# Interface mutations in a minibinder against a TfoX N-terminal domain-containing protein

The target was a TfoX N-terminal domain-containing protein from Actinomycetes.

Target sequence: MAYDEVLADRAWERLEADGVTAKKMFGAIIFLFQGNTLACIYEEGLMVRVGPEGMDEALAKTGARPYVFRGKEQKSWVVIDEETLDDDVLDFWLRFAMEITAGLPPK

Starting binder sequence: PLDELKDIFKNAKSVEQLDDDFYNFAEAQPLSKIDAEFESIAKEYAGSNTRRVFAVLRHVFLMQNS

Backbone model:
């Protein structure tokens, strides 16, 4: 058991009308658009795709930090502190992630 | 691949070896193989390492959609 179900519901409410699907796997809920992952919610908060060129803008925002895996910062992904995710901030990050993800070829 | 997955958990002599062996194995799998059945088997054999194993699987799933 590893993710905030209330946050997951709030995210789903904002995405479901846009053709987003959700998978519950690996202790997380993973949101996809046309087969491409746009966001993931797990213990550390909300992870969103911002693309490699969006990293600088994203990291300038309060509460954003790079997604780090095995000591390496992963280009294209940031993690957002749950404490910053009021409705307006959540709207911002999900729209940001959706715009980036919608630019990818469908899978 | 299920037998290889089980062997990785059986043969690991340290947490560091398990992390490396499992990561290399998972990264080599096609995305279609990383599904709920794969998760269930990994969970069964990971024991106290389930959180670490899930972090790897989540990462591989995310990166293959980049």
């Amino acid at each position: 058991m590893a993710y905030d179900e209330v946050l997951a519901d709030r995210a789903w409410e904002r995405l479901e009308a846009d053709g987003v699907t959700a998978k519950k796997m690996f202790g997380a809920i993973i949101f996809l658009f046309q087969g491409n992952t746009l966001a993931c919610i797990y213990e550390e908060g909300l992870m969103v795709r911002v693309g490699p060129e969006g990293m600088d803008e994203a990291l300038a925002k309060t509460g954003a930090r790079p997604y780090v895996f095995r000591g390496k910062e992963q280009k294209s992904w940031v993690v957002i502190d749950e404490e910053t995710l009021d409705d307006d901030v959540l709207d911002f990050w999900l729209r940001f992630a959706m715009e980036i993800t919608a630019g990818l070829p469908p899978k | 691949p299920l037998d290889e997955l089980k062997d990785i958990f059986k043969n690991a002599k340290s947490v560091e070896q398990l992390d490396d062996d499992f990561y290399n194995f998972a990264e080599a799998q096609p995305l279609s193989k990383i599904d709920a059945e794969f998760e269930s088997i990994a969970k069964e054999y990971a024991g106290s390492n389930t959180r670490r194993v899930f972090a790897v699987l989540r990462h591989v799933f995310l990166m293959q959609n980049s």

All structures and outcomes reported here were computed with a structural model and, though plausible, have not been checked by experiment.

## The binder's fourth helix

In trial 1, mutation of binder Phe61 to Val left the modelled interaction about as strong as in the starting design. In the fourth helix, Phe61 lay against target Phe26, in a loop, and target Ile30, in a strand. Valine reached the same residues despite its smaller size, which suggests that a modest hydrophobic side chain could serve here without an aromatic ring. The starting design remained the incumbent, the best design so far and the basis for the next trial.

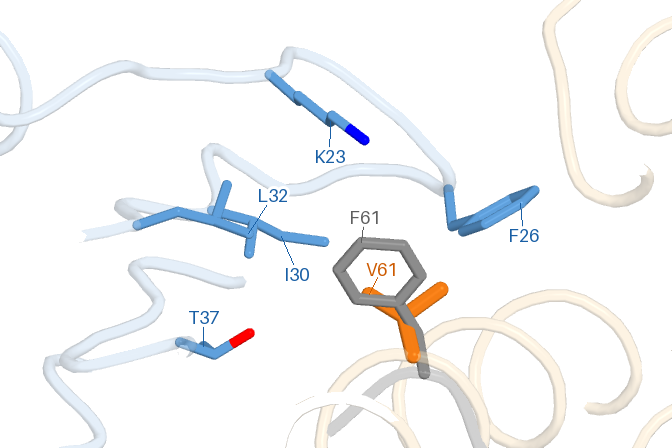
Binder Phe61 to Val with target Lys23, Phe26, Ile30, Leu32 and Thr37; in the close-ups, the old side chain is gray, the new one orange and the target's residues blue. The close-ups each come from a single predicted structure, whose polar contacts are dashed; the text follows the consensus of the predictions, so the two can differ.

Trial 2 changed binder Val56 to Met and made no appreciable difference to the modelled interaction. Both side chains extended from the fourth helix to the ring of target Phe69. Elsewhere, binder Asn65 gained a backbone hydrogen bond with target Lys107, while binder Leu62 lost touch with target Trp77. The longer, more flexible methionine found no additional partner, so its extra reach apparently offered little. Val56 was retained.

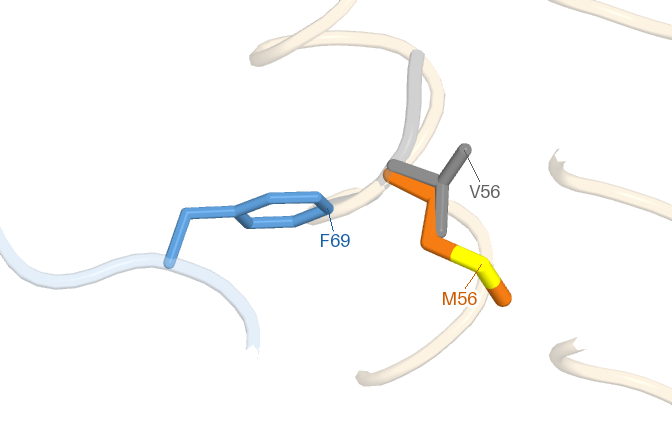
Binder Val56 to Met beside target Phe69.

With binder His59 to Ile, in trial 3, the modelled interaction became weaker. The histidine, also in the fourth helix, had formed a hydrogen bond with target Tyr67 and nestled among Tyr67, Phe69 and Gln74 in a target loop. The mutant could not be placed reliably on the target, so its contacts could not be interpreted. Isoleucine has neither a flat ring nor a side chain capable of hydrogen bonding, and either deficit may have mattered. The mutation was discarded.

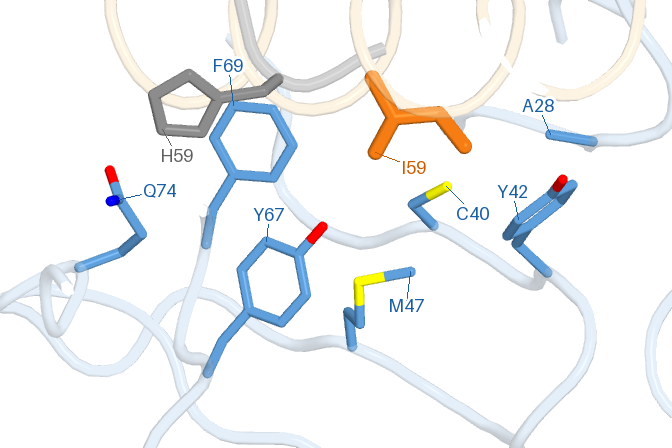
Binder His59 to Ile, with surrounding target residues including Tyr67, Phe69 and Gln74.

In trial 4, binder Leu62 to Ile made the modelled interaction stronger. From its place near the end of the fourth helix, leucine had contacted Thr37, Met47 and Trp77 on the target's strands. Isoleucine kept these and also reached target Ile30 and Cys40. In the loop just beyond the helix, binder Asn65 came to rest against target Leu32 and formed a backbone-to-backbone hydrogen bond with target Thr37. Leucine and isoleucine are isomers, so the gain probably came from shape, with a branch nearer the backbone fitting this surface more closely. This variant became the incumbent.

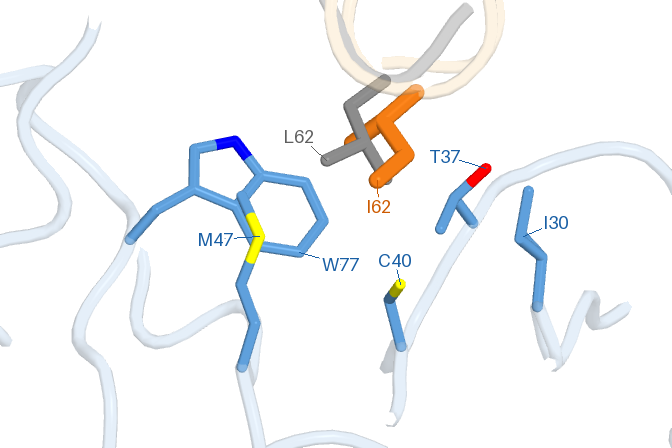
Binder Leu62 to Ile with target Ile30, Thr37, Cys40, Met47 and Trp77.

Trial 5, binder His59 to Glu, weakened the modelled interaction. Glutamate still formed a hydrogen bond with target Tyr67 and lay against Tyr67 and Phe69, but it no longer contacted target Gln74. A hydrogen bond to the tyrosine was therefore not enough to match histidine. Together with the isoleucine result, this suggested that the site favored a flat, polar and largely uncharged ring, and that a carboxylate may be costly to shield from water among aromatic neighbors. His59 stayed in place.

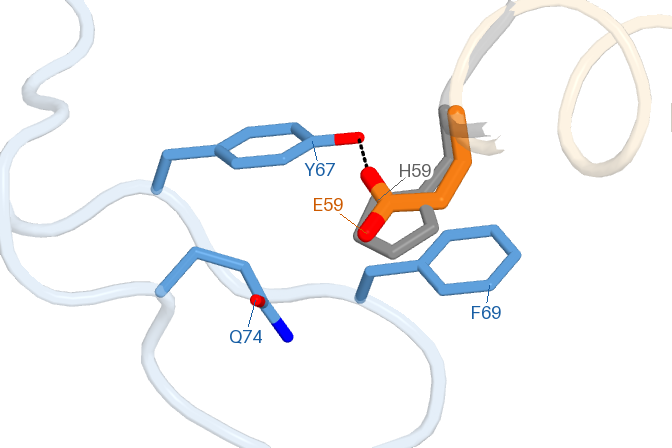
Binder His59 to Glu with target Tyr67, Phe69 and Gln74.

## The target's N-terminal region and the binder's two ends

Trial 6 combined binder Asp35 to Ser with Thr50 to Leu, and the modelled interaction grew stronger. In the third helix, Asp35 had only grazed target Met25, whereas serine settled against both Met25 and Phe26. A small, neutral residue may sit more easily than a carboxylate beside these nonpolar side chains. In the fourth helix, position 50 contacted target Met1 before and after the change, but leucine is more hydrophobic than threonine and generally better suited to a helix. Neither mutation was made alone, so the gain could not be assigned to one of them. Both were carried forward in the new incumbent.

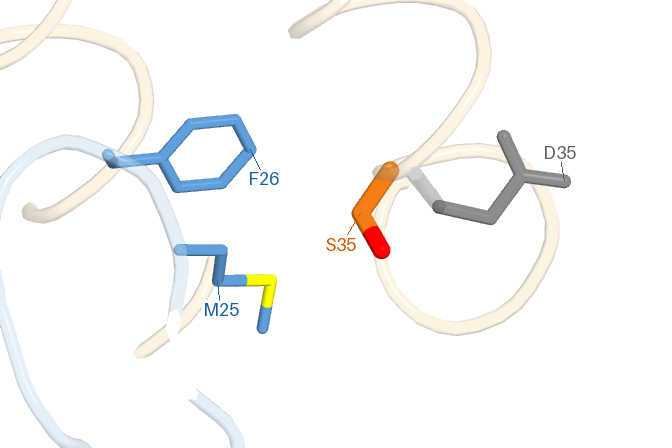
Binder Asp35 to Ser beside target Met25 and Phe26.

The mutation in trial 7, binder Lys6 to Leu, left the modelled interaction essentially unchanged. Position 6 lay in the first helix, and neither residue there engaged the target in any consistent way. Exchanging a charged side chain for a hydrophobic one away from the interface brought no evident benefit, and the incumbent kept its lysine.

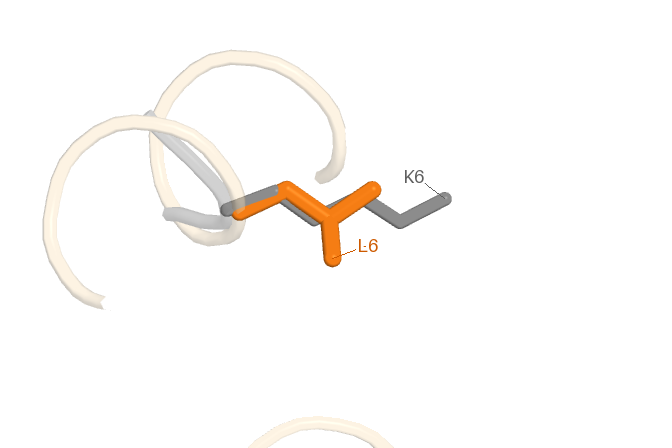
Binder Lys6 to Leu, with no target residue near enough to be drawn.

In trial 8, binder Phe61 to Ser gave a weaker modelled interaction. In the incumbent, the phenylalanine rested on a hydrophobic patch formed by target Met25, Ile30 and Leu32, whereas serine made only glancing contact with target Phe26, Ile30 and Thr37. Its neighbors shifted as well. Binder Arg58 exchanged packing against target Phe26 for Ala28, binder Ile62 lost target Ile30, and a backbone hydrogen bond to target Thr37 passed from binder Asn65 to Ile62. Valine had been tolerated here, albeit in the starting design, so serine was probably too small and polar to cover the patch. Phe61 was kept.

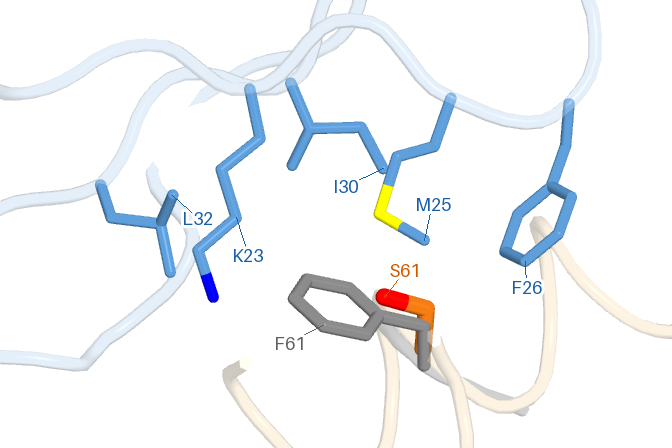
Binder Phe61 to Ser with target Lys23, Met25, Phe26, Ile30 and Leu32.

Trial 9 changed binder Leu50 to Gly, and the modelled interaction became much weaker. Leucine had leaned on target Met1, which glycine scarcely reached, and binder Asn65 also lost a backbone hydrogen bond to target Thr37. These changes seem small for so large an effect. Glycine makes the backbone more flexible and tends to destabilize helices, so it may also have unsettled the fourth helix, which carried much of the interface. The incumbent was unchanged.

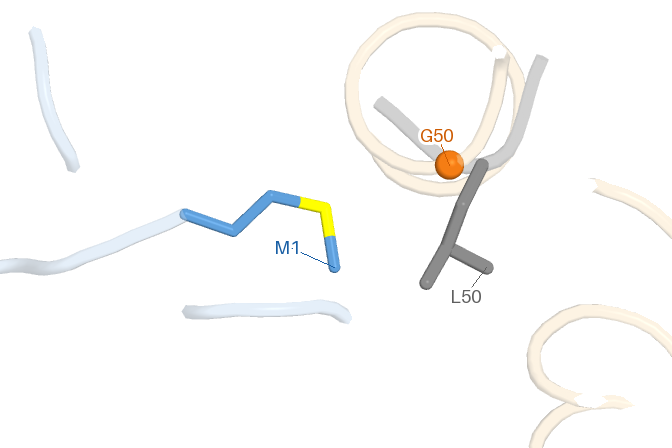
Binder Leu50 to Gly beside target Met1.

Binder Asn65 to Tyr and Ser66 to Trp, made together in trial 10, weakened the modelled interaction. Both lay in the binder's C-terminal loop. Asn65 had touched target Leu32 and was tied to target Thr37 by backbone hydrogen bonding, whereas tyrosine made no lasting contact. Ser66 had merely brushed target Asn36, Arg49, Trp77, Leu104 and Lys107, and tryptophan lay against Lys107. Elsewhere, binder Asp19 gained a salt bridge with target Arg70. The bulky pair may have drawn the tail away from the target's strand, although their separate effects were not resolved. Neither mutation was adopted.

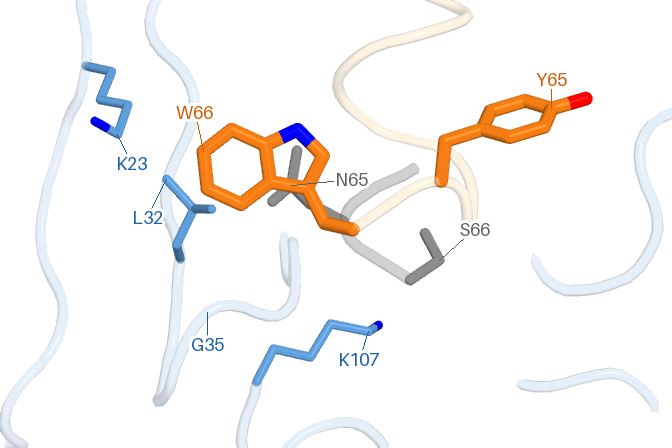
Binder Asn65 to Tyr and Ser66 to Trp, with the old binder superimposed on the new pose, beside target Lys23, Leu32, Gly35 and Lys107.

## The charged edges and the binder's third helix

In trial 11, binder Arg51 to Glu had little effect on the strength of the modelled interaction. The arginine, early in the fourth helix, had contacted target Met1 and formed a salt bridge with target Glu43. Glutamate preserved the Met1 contact but placed a negative charge near Glu43, and binder Leu50 lost its own contact with Met1. The contacts alone did not explain this tolerance, although water can screen charges at an exposed edge. Arg51 remained in the incumbent.

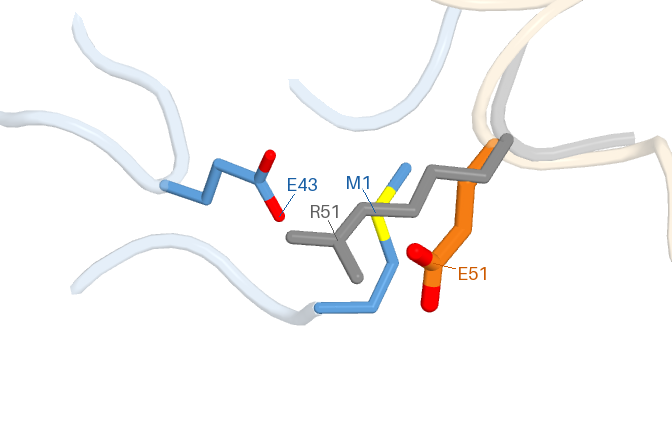
Binder Arg51 to Glu with target Met1 and Glu43.

Trial 12, binder Arg51 to Leu, likewise left the modelled interaction about the same. Leucine touched target Met1 but could form no salt bridge with target Glu43, and binder Leu50 and Phe54 both lost contact with Met1. Positive, negative and nonpolar residues had thus performed similarly at position 51, implying that its salt bridge contributed little overall. The tolerated loss of the Leu50 contact also fitted the idea that glycine at position 50 had acted mainly through the helix. The mutation was not carried forward.

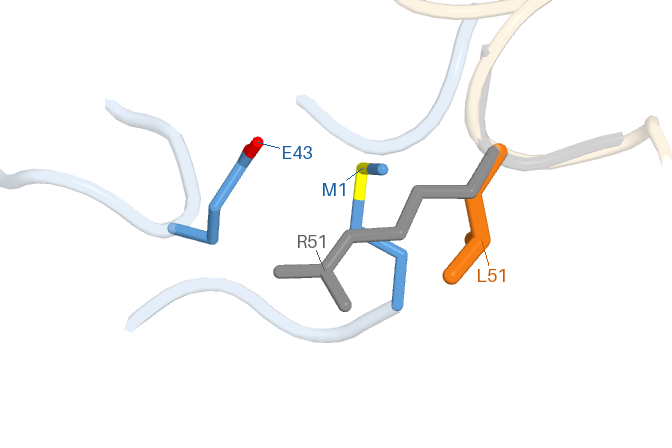
Binder Arg51 to Leu with target Met1 and Glu43.

With binder Phe38 to Val, in trial 13, the modelled interaction became stronger. Neither side chain at this third-helix position made persistent contact with the target. At the interface, binder Arg58 gave up its packing against target Phe26 and met target Ala28 instead. The same exchange had accompanied a weaker prediction in trial 8, so the contacts offered no clear explanation. The smaller residue may have altered how the binder's helices fitted together. The Val38 variant took over as the incumbent.

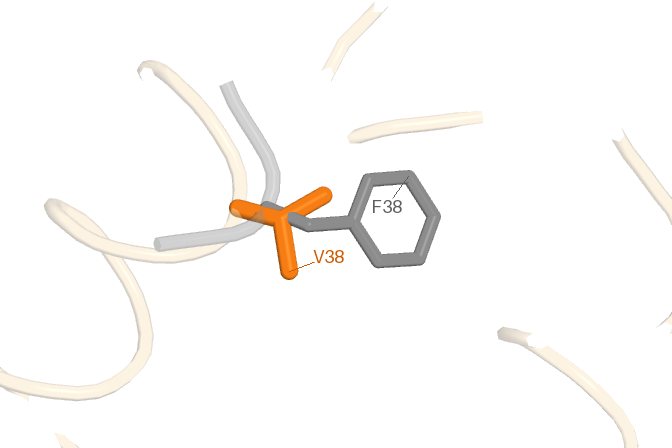
Binder Phe38 to Val, with no target residue close enough to appear.

Trial 14 changed binder Asp19 to Glu and strengthened the modelled interaction. In the second helix, aspartate had been linked to target Arg70 by a backbone hydrogen bond, whereas glutamate formed a salt bridge with it. The additional methylene group plausibly brought the same negative charge within easier reach of the arginine. Elsewhere, binder Leu31 gained contact with target Phe26, binder Phe61 did so with target Leu32, and binder Gln64 formed a backbone hydrogen bond with target Lys107. Contacts from binder Tyr23 to target Arg70 and from binder Arg58 to target Ala28 were lost. Glu19 entered the incumbent.

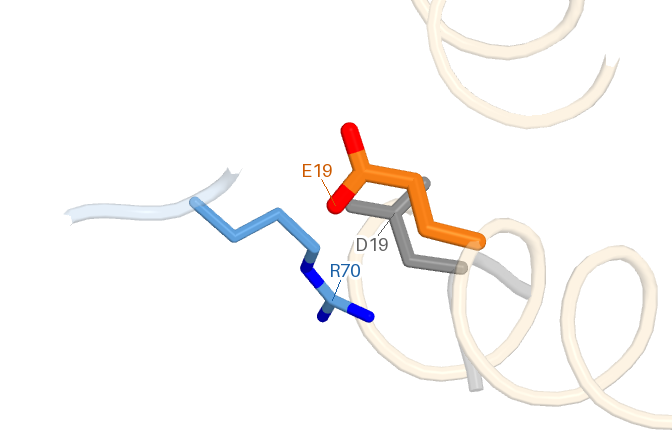
Binder Asp19 to Glu beside target Arg70.

In trial 15, binder Glu19 to Tyr made the modelled interaction weaker. The salt bridge from this position to target Arg70 disappeared, and tyrosine found no stable partner. Binder Phe61 again lost target Leu32, and binder Gln64 lost its backbone hydrogen bond with target Lys107. An aromatic ring can stack against arginine, but it did not do so here. The residues compared at position 19 pointed to a preference for both negative charge and sufficient reach, and glutamate was retained.

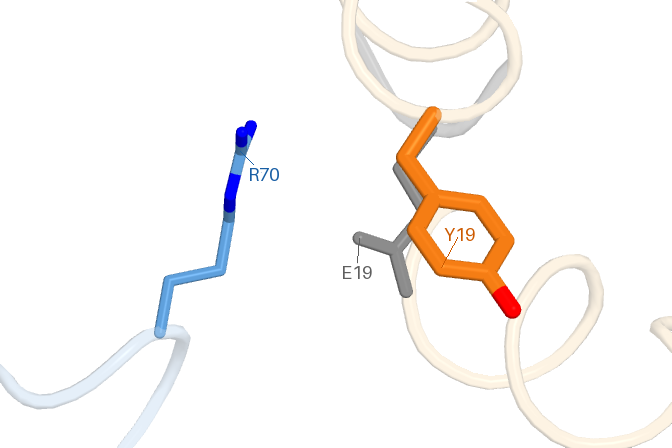
Binder Glu19 to Tyr beside target Arg70.

## The target loops bearing Phe26 and Phe69

Trial 16 paired binder Leu31 to Tyr with Val56 to Phe, and the modelled interaction became far weaker. Position 31, in the third helix, still contacted target Phe26, and position 56 still contacted target Phe69, but their surroundings rearranged. Binder Val38 and Arg58 came up against target Phe26, while binder Tyr23, Ser35 and Arg51 lost their packing against target Phe69, Phe26 and Glu43, respectively. The larger rings may have crowded the interface and shifted the binder. Methionine had earlier been tolerated at position 56, so any penalty there would more likely reflect a rigid ring than length alone. The loss could not be traced to either mutation individually, and both were rejected.

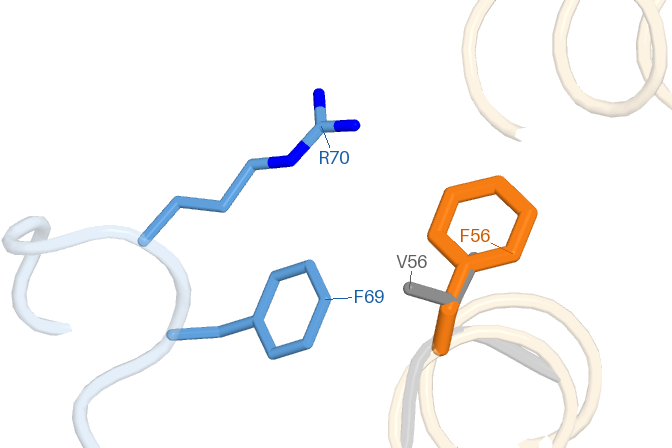
Binder Val56 to Phe with target Phe69 and Arg70.

Binder Arg58 to Asn, in trial 17, weakened the modelled interaction. From the middle of the fourth helix, arginine had formed a hydrogen bond with the backbone of target Phe26 while lying against target Cys40 and Tyr42. Asparagine kept that hydrogen bond and pressed against Phe26, but it reached neither Cys40 nor Tyr42. Binder Gln64 also lost its backbone hydrogen bond with target Lys107. Arginine's advantage probably lay in its length, which let it combine a polar contact with broader surface coverage. The incumbent stood.

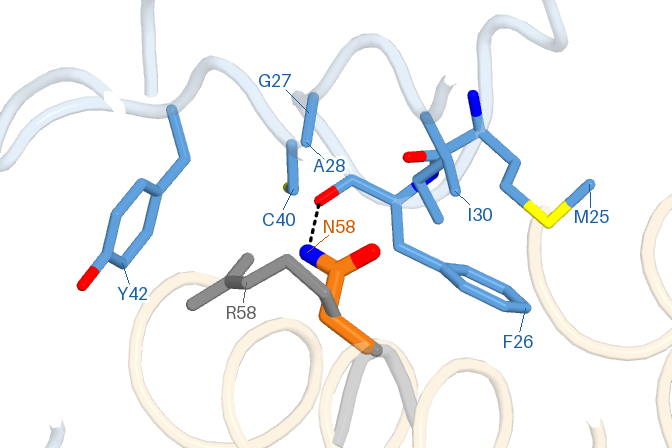
Binder Arg58 to Asn, with surrounding target residues including Phe26, Cys40 and Tyr42.

## The interface as a whole

The best design was the incumbent from trial 14, whose modelled interaction was far stronger than that of the starting design. It carried Asp19 to Glu, Asp35 to Ser, Phe38 to Val, Thr50 to Leu and Leu62 to Ile, and its interface was predicted with confidence.

Final binder sequence: PLDELKDIFKNAKSVEQLEDDFYNFAEAQPLSKISAEVESIAKEYAGSNLRRVFAVLRHVFIMQNS

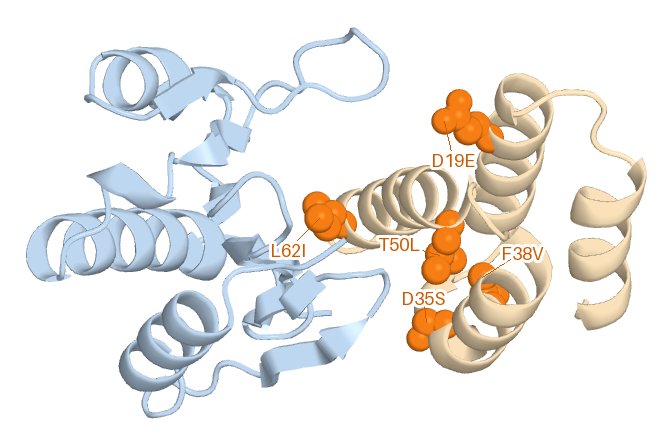
The whole final complex, with the target in pale blue, the binder in pale orange and the side chains that differ from the starting design as orange spheres.

Against this target, the predictions favored a binder helix fitted closely to the strands and to the loops bearing Phe26 and Phe69. Along that helix, they favored a long arginine at position 58, histidine at 59 beside target Tyr67, a hydrophobic residue at 61 over target Ile30, and isoleucine rather than leucine at 62. Beyond it, they favored glutamate at binder position 19 to reach target Arg70, and a compact tail able to hydrogen bond with the backbone of target Thr37. Binder Ser35 and Leu50 were favored as a pair, and Val38 was favored without contacting the target directly.

Binder positions 6 and 51 were indifferent to the substitutions tried, and position 56 accepted valine or methionine. The predictions argued against tyrosine at 19, glycine at 50, asparagine at 58, isoleucine or glutamate at 59, and serine at 61. They also disfavored large aromatic residues introduced together at 65 and 66 or, more severely, at 31 and 56.